Side-chain replacements in a nanobody against a DUF6922 domain

The nanobody covered a largely helical surface of a DUF6922 domain-containing protein from the Microgenomates group, where leucines and aromatic rings lay among lysines. All changes in binding described here were computed rather than measured, as were the structures.

Target: MRSSQNKIPPFLQGVLWSTKIENLDPRDDKIYIINQVLSYGSLSMIKWLFQTYPKETICDVFLHHPIKDYFPSRFNLVKNYLLKLENRNLDPKSYVKNIPRNFR

Starting nanobody: EVQLVESGGGLVQPGGSLRLSCAASGFTSSDDYMSWVRQAPGKGLEWVSYIIEGSGKINYADSVKGRFTISRDNSKNTLYLQMNSLRAEDTASYYCARHRDGPYPQIVWGQGTLVTVSS

Here is the predicted structure of the unmutated complex.
């Protein structure tokens, strides 16, 4: 794990709304933290995430502990750009909150 | 550390064209992904395109294929995005990014350049 990021930065509170940041532990709450930042995080929050957790850990949470909370463009950004999973067959129904009948 | 500065944004009518530039300072590596990401007002982040430095491999999001062209000028350490046939839905802040993969990927974004497509 990282040595200097034992405490969750206050700017993450905007996407970690289920409890106060003081009550979160980066190790024990990693699934919640990773999922919230991947689905809702700003560019700065995403940068923090990849500095805090190994890519392997982030990828494991994305693949094996998904939440159904993504917009379609966000799911694409995370899967194909951030995690480089272009060749992985993932069902969008496990990730995308509201799959529209027509989208452009 | 690399720094990225975007330019070329502005107001343009639907059907118009713009060329965005991203000046990179510092060294890049053959494994780096140089990319464009955008965010429409009040919307989430959307990946647009990338080019891999060494191989020159390019990929586009479906929403921009055939209209946008990413390119790289190694002599000026500059990344470009040529945007043609612009639509209102292309209105966004466009960020240049460098993604260096590894066990702890290093991701750098610039501060963005605003593109507004409006009649």
């Amino acid at each position: 794990m990282r040595s200097s990021q034992n405490k969750i930065p206050p700017f993450l509170q905007g996407v970690l709304w289920s409890t106060k940041i003081e009550n979160l532990d980066p190790r024990d709450d990693k699934i919640y933290i990773i999922n919230q930042v991947l689905s809702y995080g700003s560019l700065s929050m995403i940068k923090w995430l990849f500095q805090t957790y190994p890519k392997e850990t982030i990828c494991d949470v994305f693949l094996h502990h998904p939440i159904k909370d993504y917009f379609p463009s966000r799911f694409n950004l995370v899967k194909n750009y951030l995690l480089k999973l272009e060749n992985r067959n993932l069902d969008p129904k496990s990730y995308v909150k509201n799959i529209p009948r027509n989208f452009r | 550390e690399v720094q990225l500065v975007e330019s070329g944004g502005g107001l343009v009518q639907p059907g118009g064209s713009l060329r965005l530039s991203c000046a990179a300072s510092g060294f890049t590596s053959s494994d780096d992904y140089m990319s464009w990401v955008r965010q429409a007002p009040g919307k989430g982040l959307e990946w647009v395109s990338y080019i891999i430095e060494g191989s020159g491999k390019i990929n586009y999001a479906d929403s921009v294929k055939g209209r946008f062209t990413i390119s790289r000028d190694n002599s000026k350490n500059t990344l470009y995005l040529q945007m043609n046939s612009l639509r209102a839905e292309d209105t966004a802040s466009y960020y240049c990014a460098r993604h260096r993969d590894g066990p702890y990927p290093q991701i750098v974004w610039g501060q963005g350049t605003l593109v507004t497509v409006s009649s």

Numbering runs sequentially along each chain, not by an antibody scheme. The nanobody's framework lay against target L43, I46, K47, S73, L77 and Y81. CDR3 covered the target from F50 to K55 and reached L82 and K84, while CDR1 and CDR2 met Y81, K84 and E86. Each variant was made from, and compared with, the best design so far, the parent.

The first variant was I58T/H99I. I58 in CDR2 had no lasting contact, while H99 in CDR3 rested on target L82 and hydrogen-bonded to K84. The pair seemed to help predicted binding and became the parent. T58 also stayed clear of the target, and I99 settled against target Y81. Binder D101 gained a salt bridge to target K84, and binder W109 lost target I46. An aliphatic side chain plausibly suited the tyrosine ring, but neither replacement was tested alone.

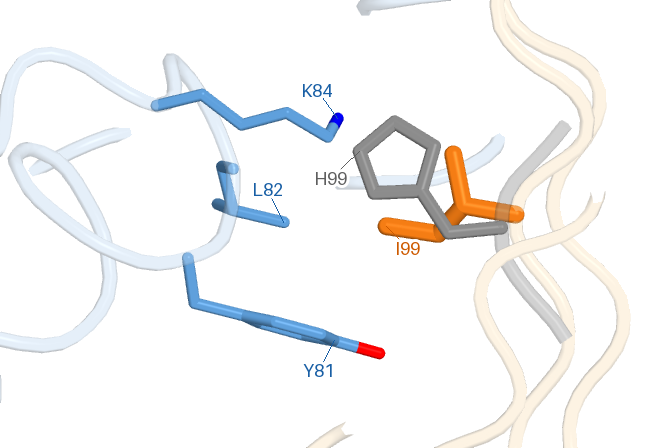
H99I beside target Y81, L82 and K84, with the old side chain gray, the new one orange and the target's residues blue. Only one of the repeated predictions is pictured each time, with dashes for its possible hydrogen bonds; the text follows the consensus of the predictions, so the two can differ.

Y33W enlarged a CDR1 ring that lay against target K84. The computed verdict was an impaired binder, and the tyrosine stayed. W33 kept K84 and added packing and a backbone hydrogen bond with target Y81. Those additions did not explain the loss, though the bulkier indole may have been awkward to accommodate.

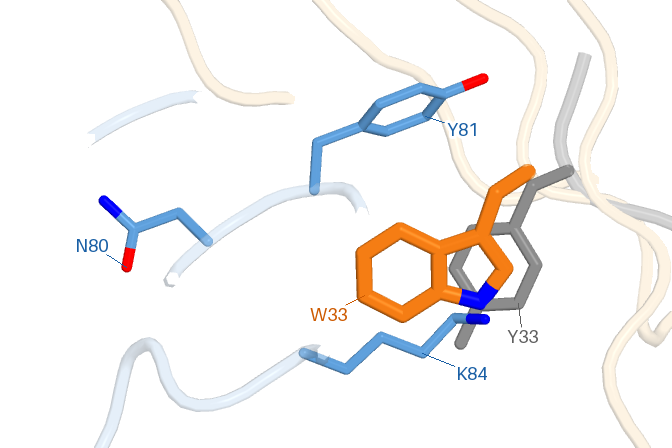
Y33W with target N80, Y81 and K84.

I107V shortened a CDR3 side chain resting on target F50. Relative to the parent, it was predicted to bind about the same and was not kept. Valine still reached F50, while binder L45 gained target L77 and binder Y104 lost target Q51. Either branched hydrophobic residue apparently served against this ring.

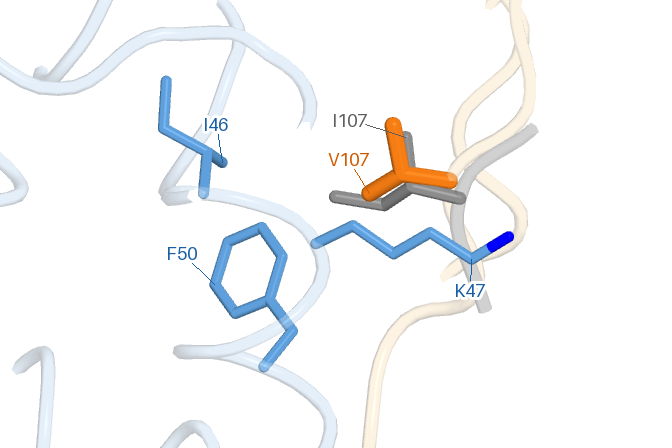
I107V with target I46, K47 and F50.

Y33F removed the hydroxyl from the binder ring beside target K84. Once it was in the sequence, expected affinity was essentially unchanged, and the parent stood. F33 still lay against the lysine, suggesting that the ring sufficed in this background.

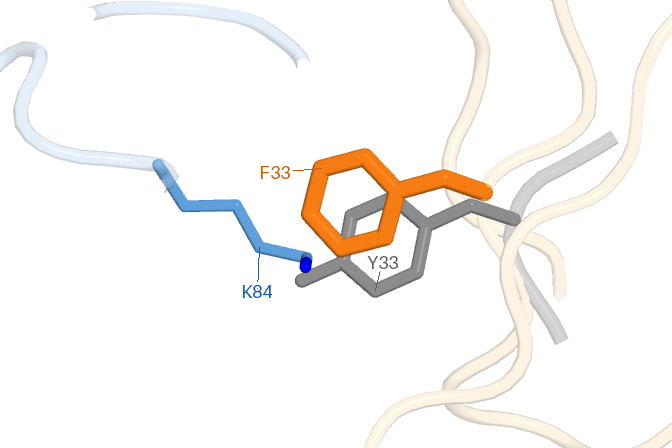
Y33F with target K84.

D101N neutralized a CDR3 aspartate that formed salt bridges with target K55 and K84. With it, the nanobody appeared in the model to bind more tightly, and it was carried forward. N101 only grazed the lysines, and binder Y104 picked up target R2. The contacts gave no clear reason, but exposed salt bridges often do little more than repay the cost of shedding water.

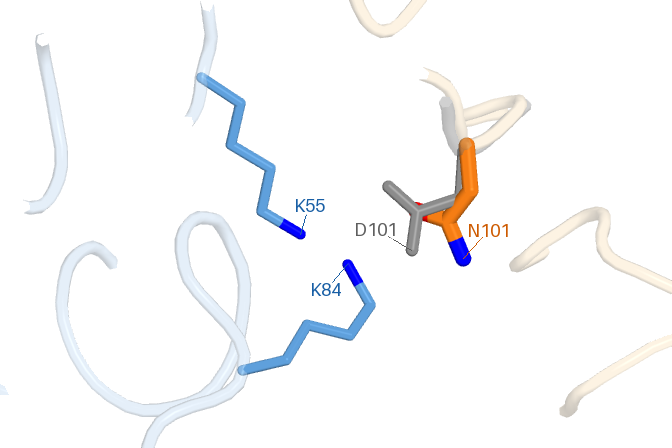
D101N with target K55 and K84.

S35T added a methyl group to a CDR1 serine that lay against target Y81 and hydrogen-bonded to it. This seemed to hurt predicted binding badly and was dropped. T35 had no persistent contact, and binder V37 lost Y81 as well. Probably the space around the tyrosine was too tight for a branched side chain.

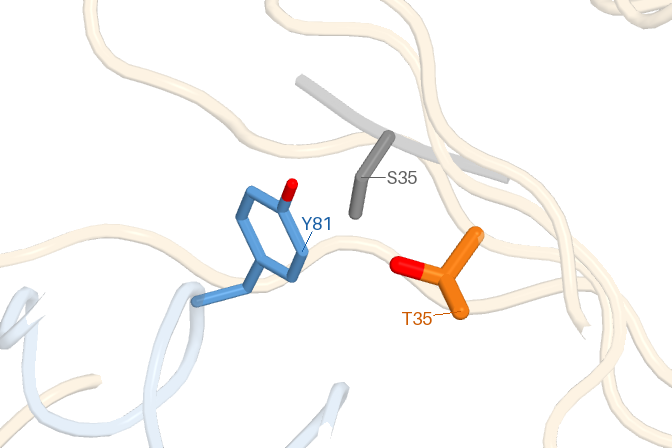
S35T with target Y81.

P103E/I107D put acids into CDR3, where P103 shared a backbone-to-backbone hydrogen bond with target K55 and I107 leaned on target F50. The prediction was a severely impaired binder, which was discarded. No reliable bound arrangement emerged. Losing proline's rigidity or pressing a charge against phenylalanine could each have been responsible.

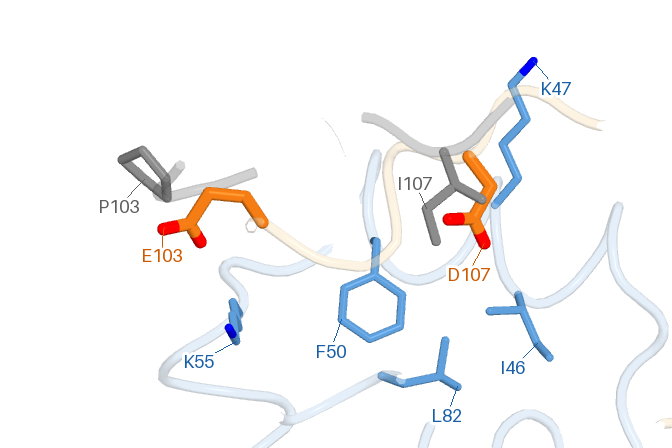
P103E/I107D laid onto the parent's pose, with target I46, K47, F50, K55 and L82.

I99V trimmed the binder isoleucine lying against target Y81. Against the parent it was predicted to bind far worse, so isoleucine remained. The model could not place this variant with confidence. The trimming tolerated at binder position 107 may here have left a gap beside the ring.

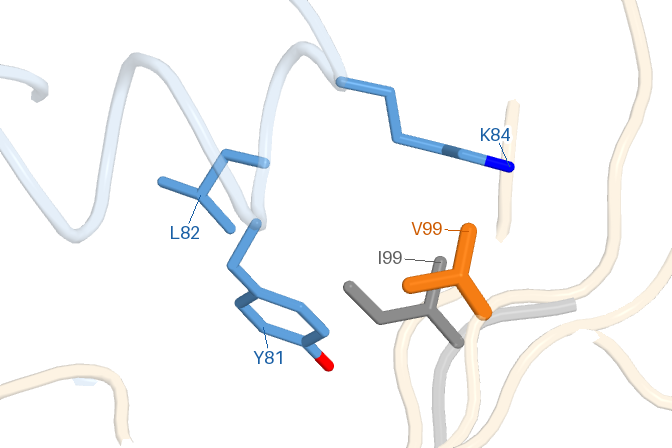
I99V with target Y81, L82 and K84.

Y104G removed a CDR3 ring that spread over target R2, Q51, Y53 and P54. With glycine in the sequence, expected affinity fell steeply, and the variant was set aside. Its position on the target became uncertain. Glycine presumably both gave up a broad packing surface and loosened the loop.

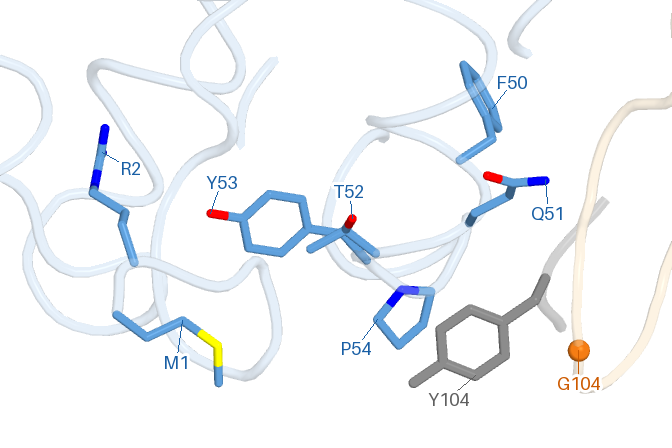
Y104G with target R2, Q51, Y53, P54 and their neighbors.

Y33F then returned, on the parent that now carried D101N, where Y33 still rested on target K84. This time the nanobody appeared, by prediction, to bind far less tightly, and Y33 was retained. No dependable pose was found. The hydroxyl may have mattered more once binder residue 101 no longer held K84, although that was only an inference; the earlier result did not transfer between parents.

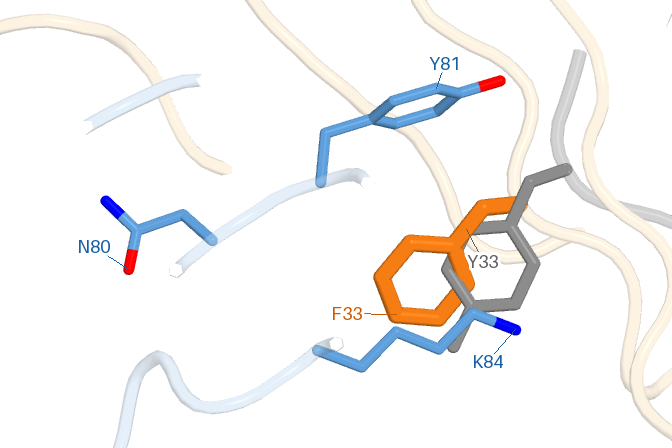
Y33F on the later parent, with target N80, Y81 and K84.

K57R exchanged one basic residue for another at a CDR2 position with no regular target contact. It seemed to hurt computed binding greatly and went no further. R57 made no steady contact either, while binder V37 and L45 gained target L77 and binder W47 gained target N80. Nothing in these contacts accounted for so large a loss.

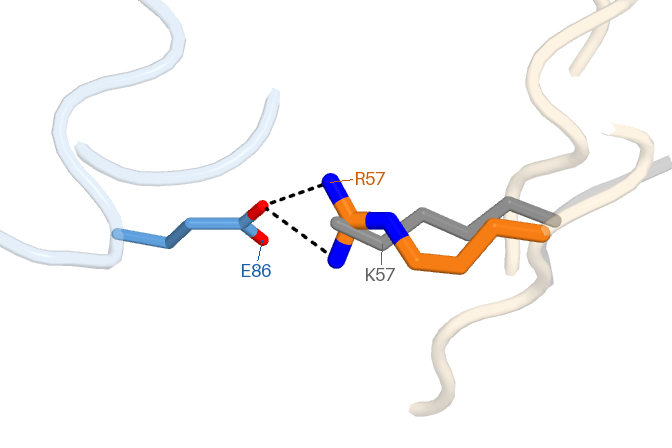
K57R with target E86.

G102N gave a side chain to a CDR3 glycine that just brushed target K55. The verdict from the model was a much poorer binder, and glycine stayed. The complex could not be modelled reliably. Glycine permits backbone angles that other residues find costly, and the loop may have needed that freedom.

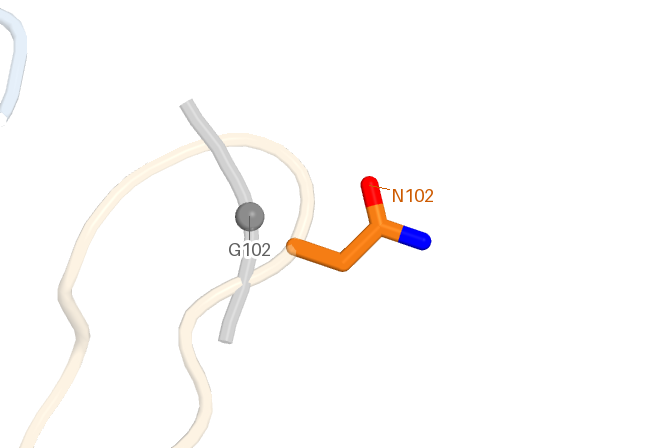
G102N laid onto the parent's pose, with no target residue close enough to be drawn.

P105Y replaced a CDR3 proline that sat against target F50 and K55. Relative to the parent, it was predicted to bind better, and it became the new parent. Y105 kept those contacts and hydrogen-bonded to the backbone of target L82. Binder N101 and W109 gained hydrogen bonds to target K55 and the L43 backbone, respectively; binder Y50 reached target K84, and binder Y104 let go of R2. The tyrosine probably bridged the two stretches of the site, its ring on F50 and its hydroxyl reaching L82.

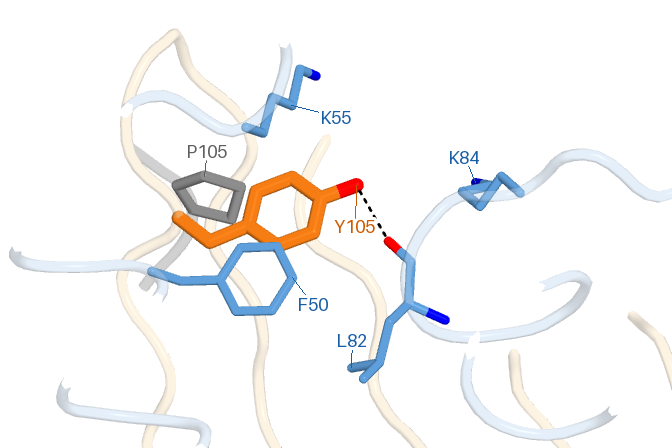
P105Y with target F50, K55, L82 and K84.

Y105R then exchanged that binder ring, with its hold on target F50, K55 and L82, for a long basic side chain. Once arginine was in place, expected affinity was far lower, so tyrosine was kept. No trustworthy pose resulted. A flexible positive charge was likely a poor match for a hydrophobic spot flanked by target K55 and K84.

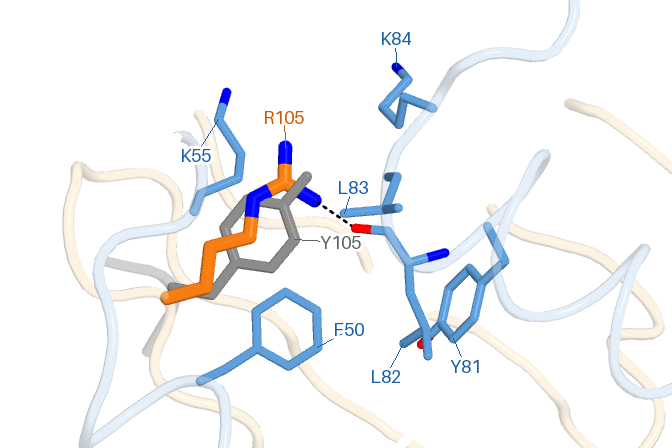
Y105R with target F50, K55, L82, K84 and nearby residues.

A97G removed a methyl group at the base of CDR3 that lightly touched target Y81. With it, the modelled nanobody appeared to bind more tightly, and it was adopted. G97 had no sustained contact itself, but binder W109 now met target Y81 and binder V37 met target L43. The vacated space may have let the framework close more snugly on the target.

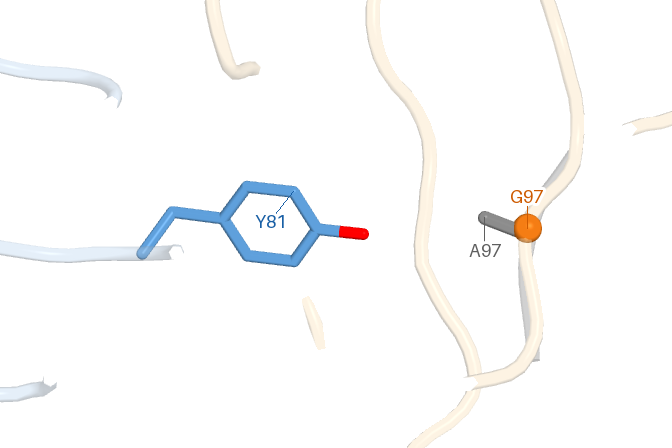
A97G with target Y81.

N101E/G102E placed adjacent acids in CDR3, where N101 hydrogen-bonded to target K55 and G102 skimmed it. The pair seemed to hurt predicted binding and was not taken forward. E101 formed a salt bridge with target K84, while E102 found no stable partner. Binder P103 lost its backbone bond to K55, and binder V37 lost target Y81. Binder Y50 traded K84 for a hydrogen bond to target E86, and the framework gained target N76 and L77. The new salt bridge apparently did not make up for a disturbed loop.

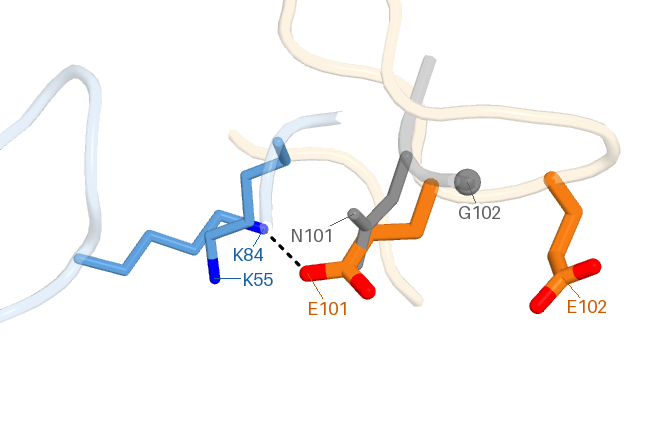
N101E/G102E with target K55 and K84.

N101E alone replaced the binder amide bonded to target K55. The computed verdict was an equivalent binder, and N101 stayed. E101 only brushed target K84, and binder Y50 lost that lysine. An acid was therefore tolerated here without benefit, which pointed to G102E, alone or in combination, as the trouble in the preceding variant.

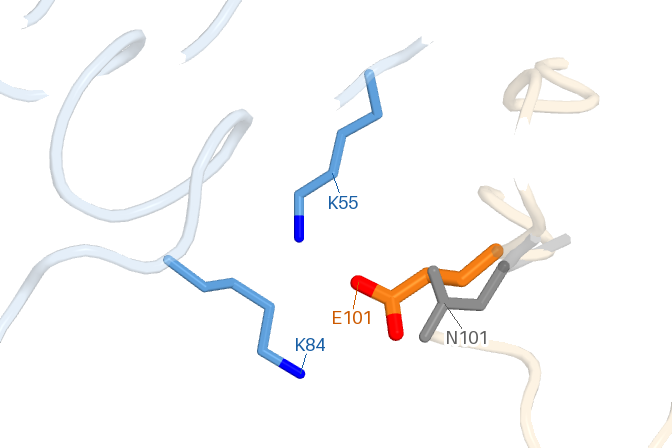
N101E with target K55 and K84.

G102W put an indole on the binder glycine that grazed target K55. Compared with the parent, it was predicted to bind worse and was rejected. W102 made no lasting contact, and the backbone bond from binder P103 to K55 again disappeared. Binder Y50 lost target Y81 and K84, though binder Y105 gained a hydrogen bond to K84. As with asparagine and glutamate, a side chain here probably distorted the loop.

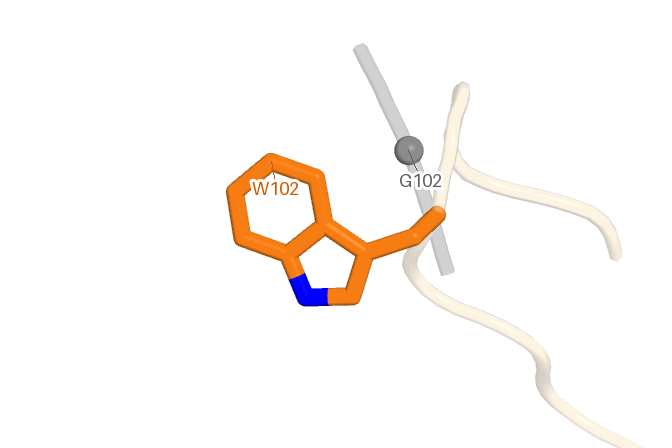
G102W, with no target residue close enough to be drawn.

The best design overall carried I58T/A97G/H99I/D101N/P105Y. It was predicted to bind far better than the starting nanobody, with a confidently modelled interface.

Final nanobody: EVQLVESGGGLVQPGGSLRLSCAASGFTSSDDYMSWVRQAPGKGLEWVSYIIEGSGKTNYADSVKGRFTISRDNSKNTLYLQMNSLRAEDTASYYCGRIRNGPYYQIVWGQGTLVTVSS

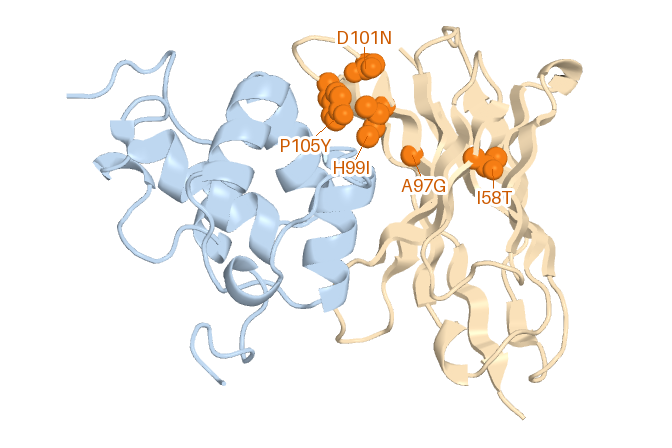
The final complex, with the target pale blue, the binder pale orange and the side chains that differ from the start as orange spheres.

Taken together, the predictions favored a close fit around target Y81. It was enclosed by binder Y33, V37, W47, Y50, I99 and W109, with an unbranched serine at 35 supplying a hydrogen bond and glycine at 97 apparently leaving room. Tyrosine was the safest ring at 33, and valine seemed too short at 99. Target L43 was held by the framework's V37, L45, Y95 and W109.

Along target F50 to K55, the predictions favored tyrosines at binder 104 and 105, the latter also reaching the L82 backbone, and a branched hydrophobic residue at 107. They favored keeping G102 and the backbone bond from P103 to target K55, with asparagine or glutamate acceptable at 101. They argued against side chains at 102, arginine at 105 and, for unexplained reasons, at 57, and acids placed together at 103 and 107. Despite the target's lysines, no added acid improved predicted binding; this surface appeared to reward shape, aromatic packing and backbone hydrogen bonds more than complementary charge.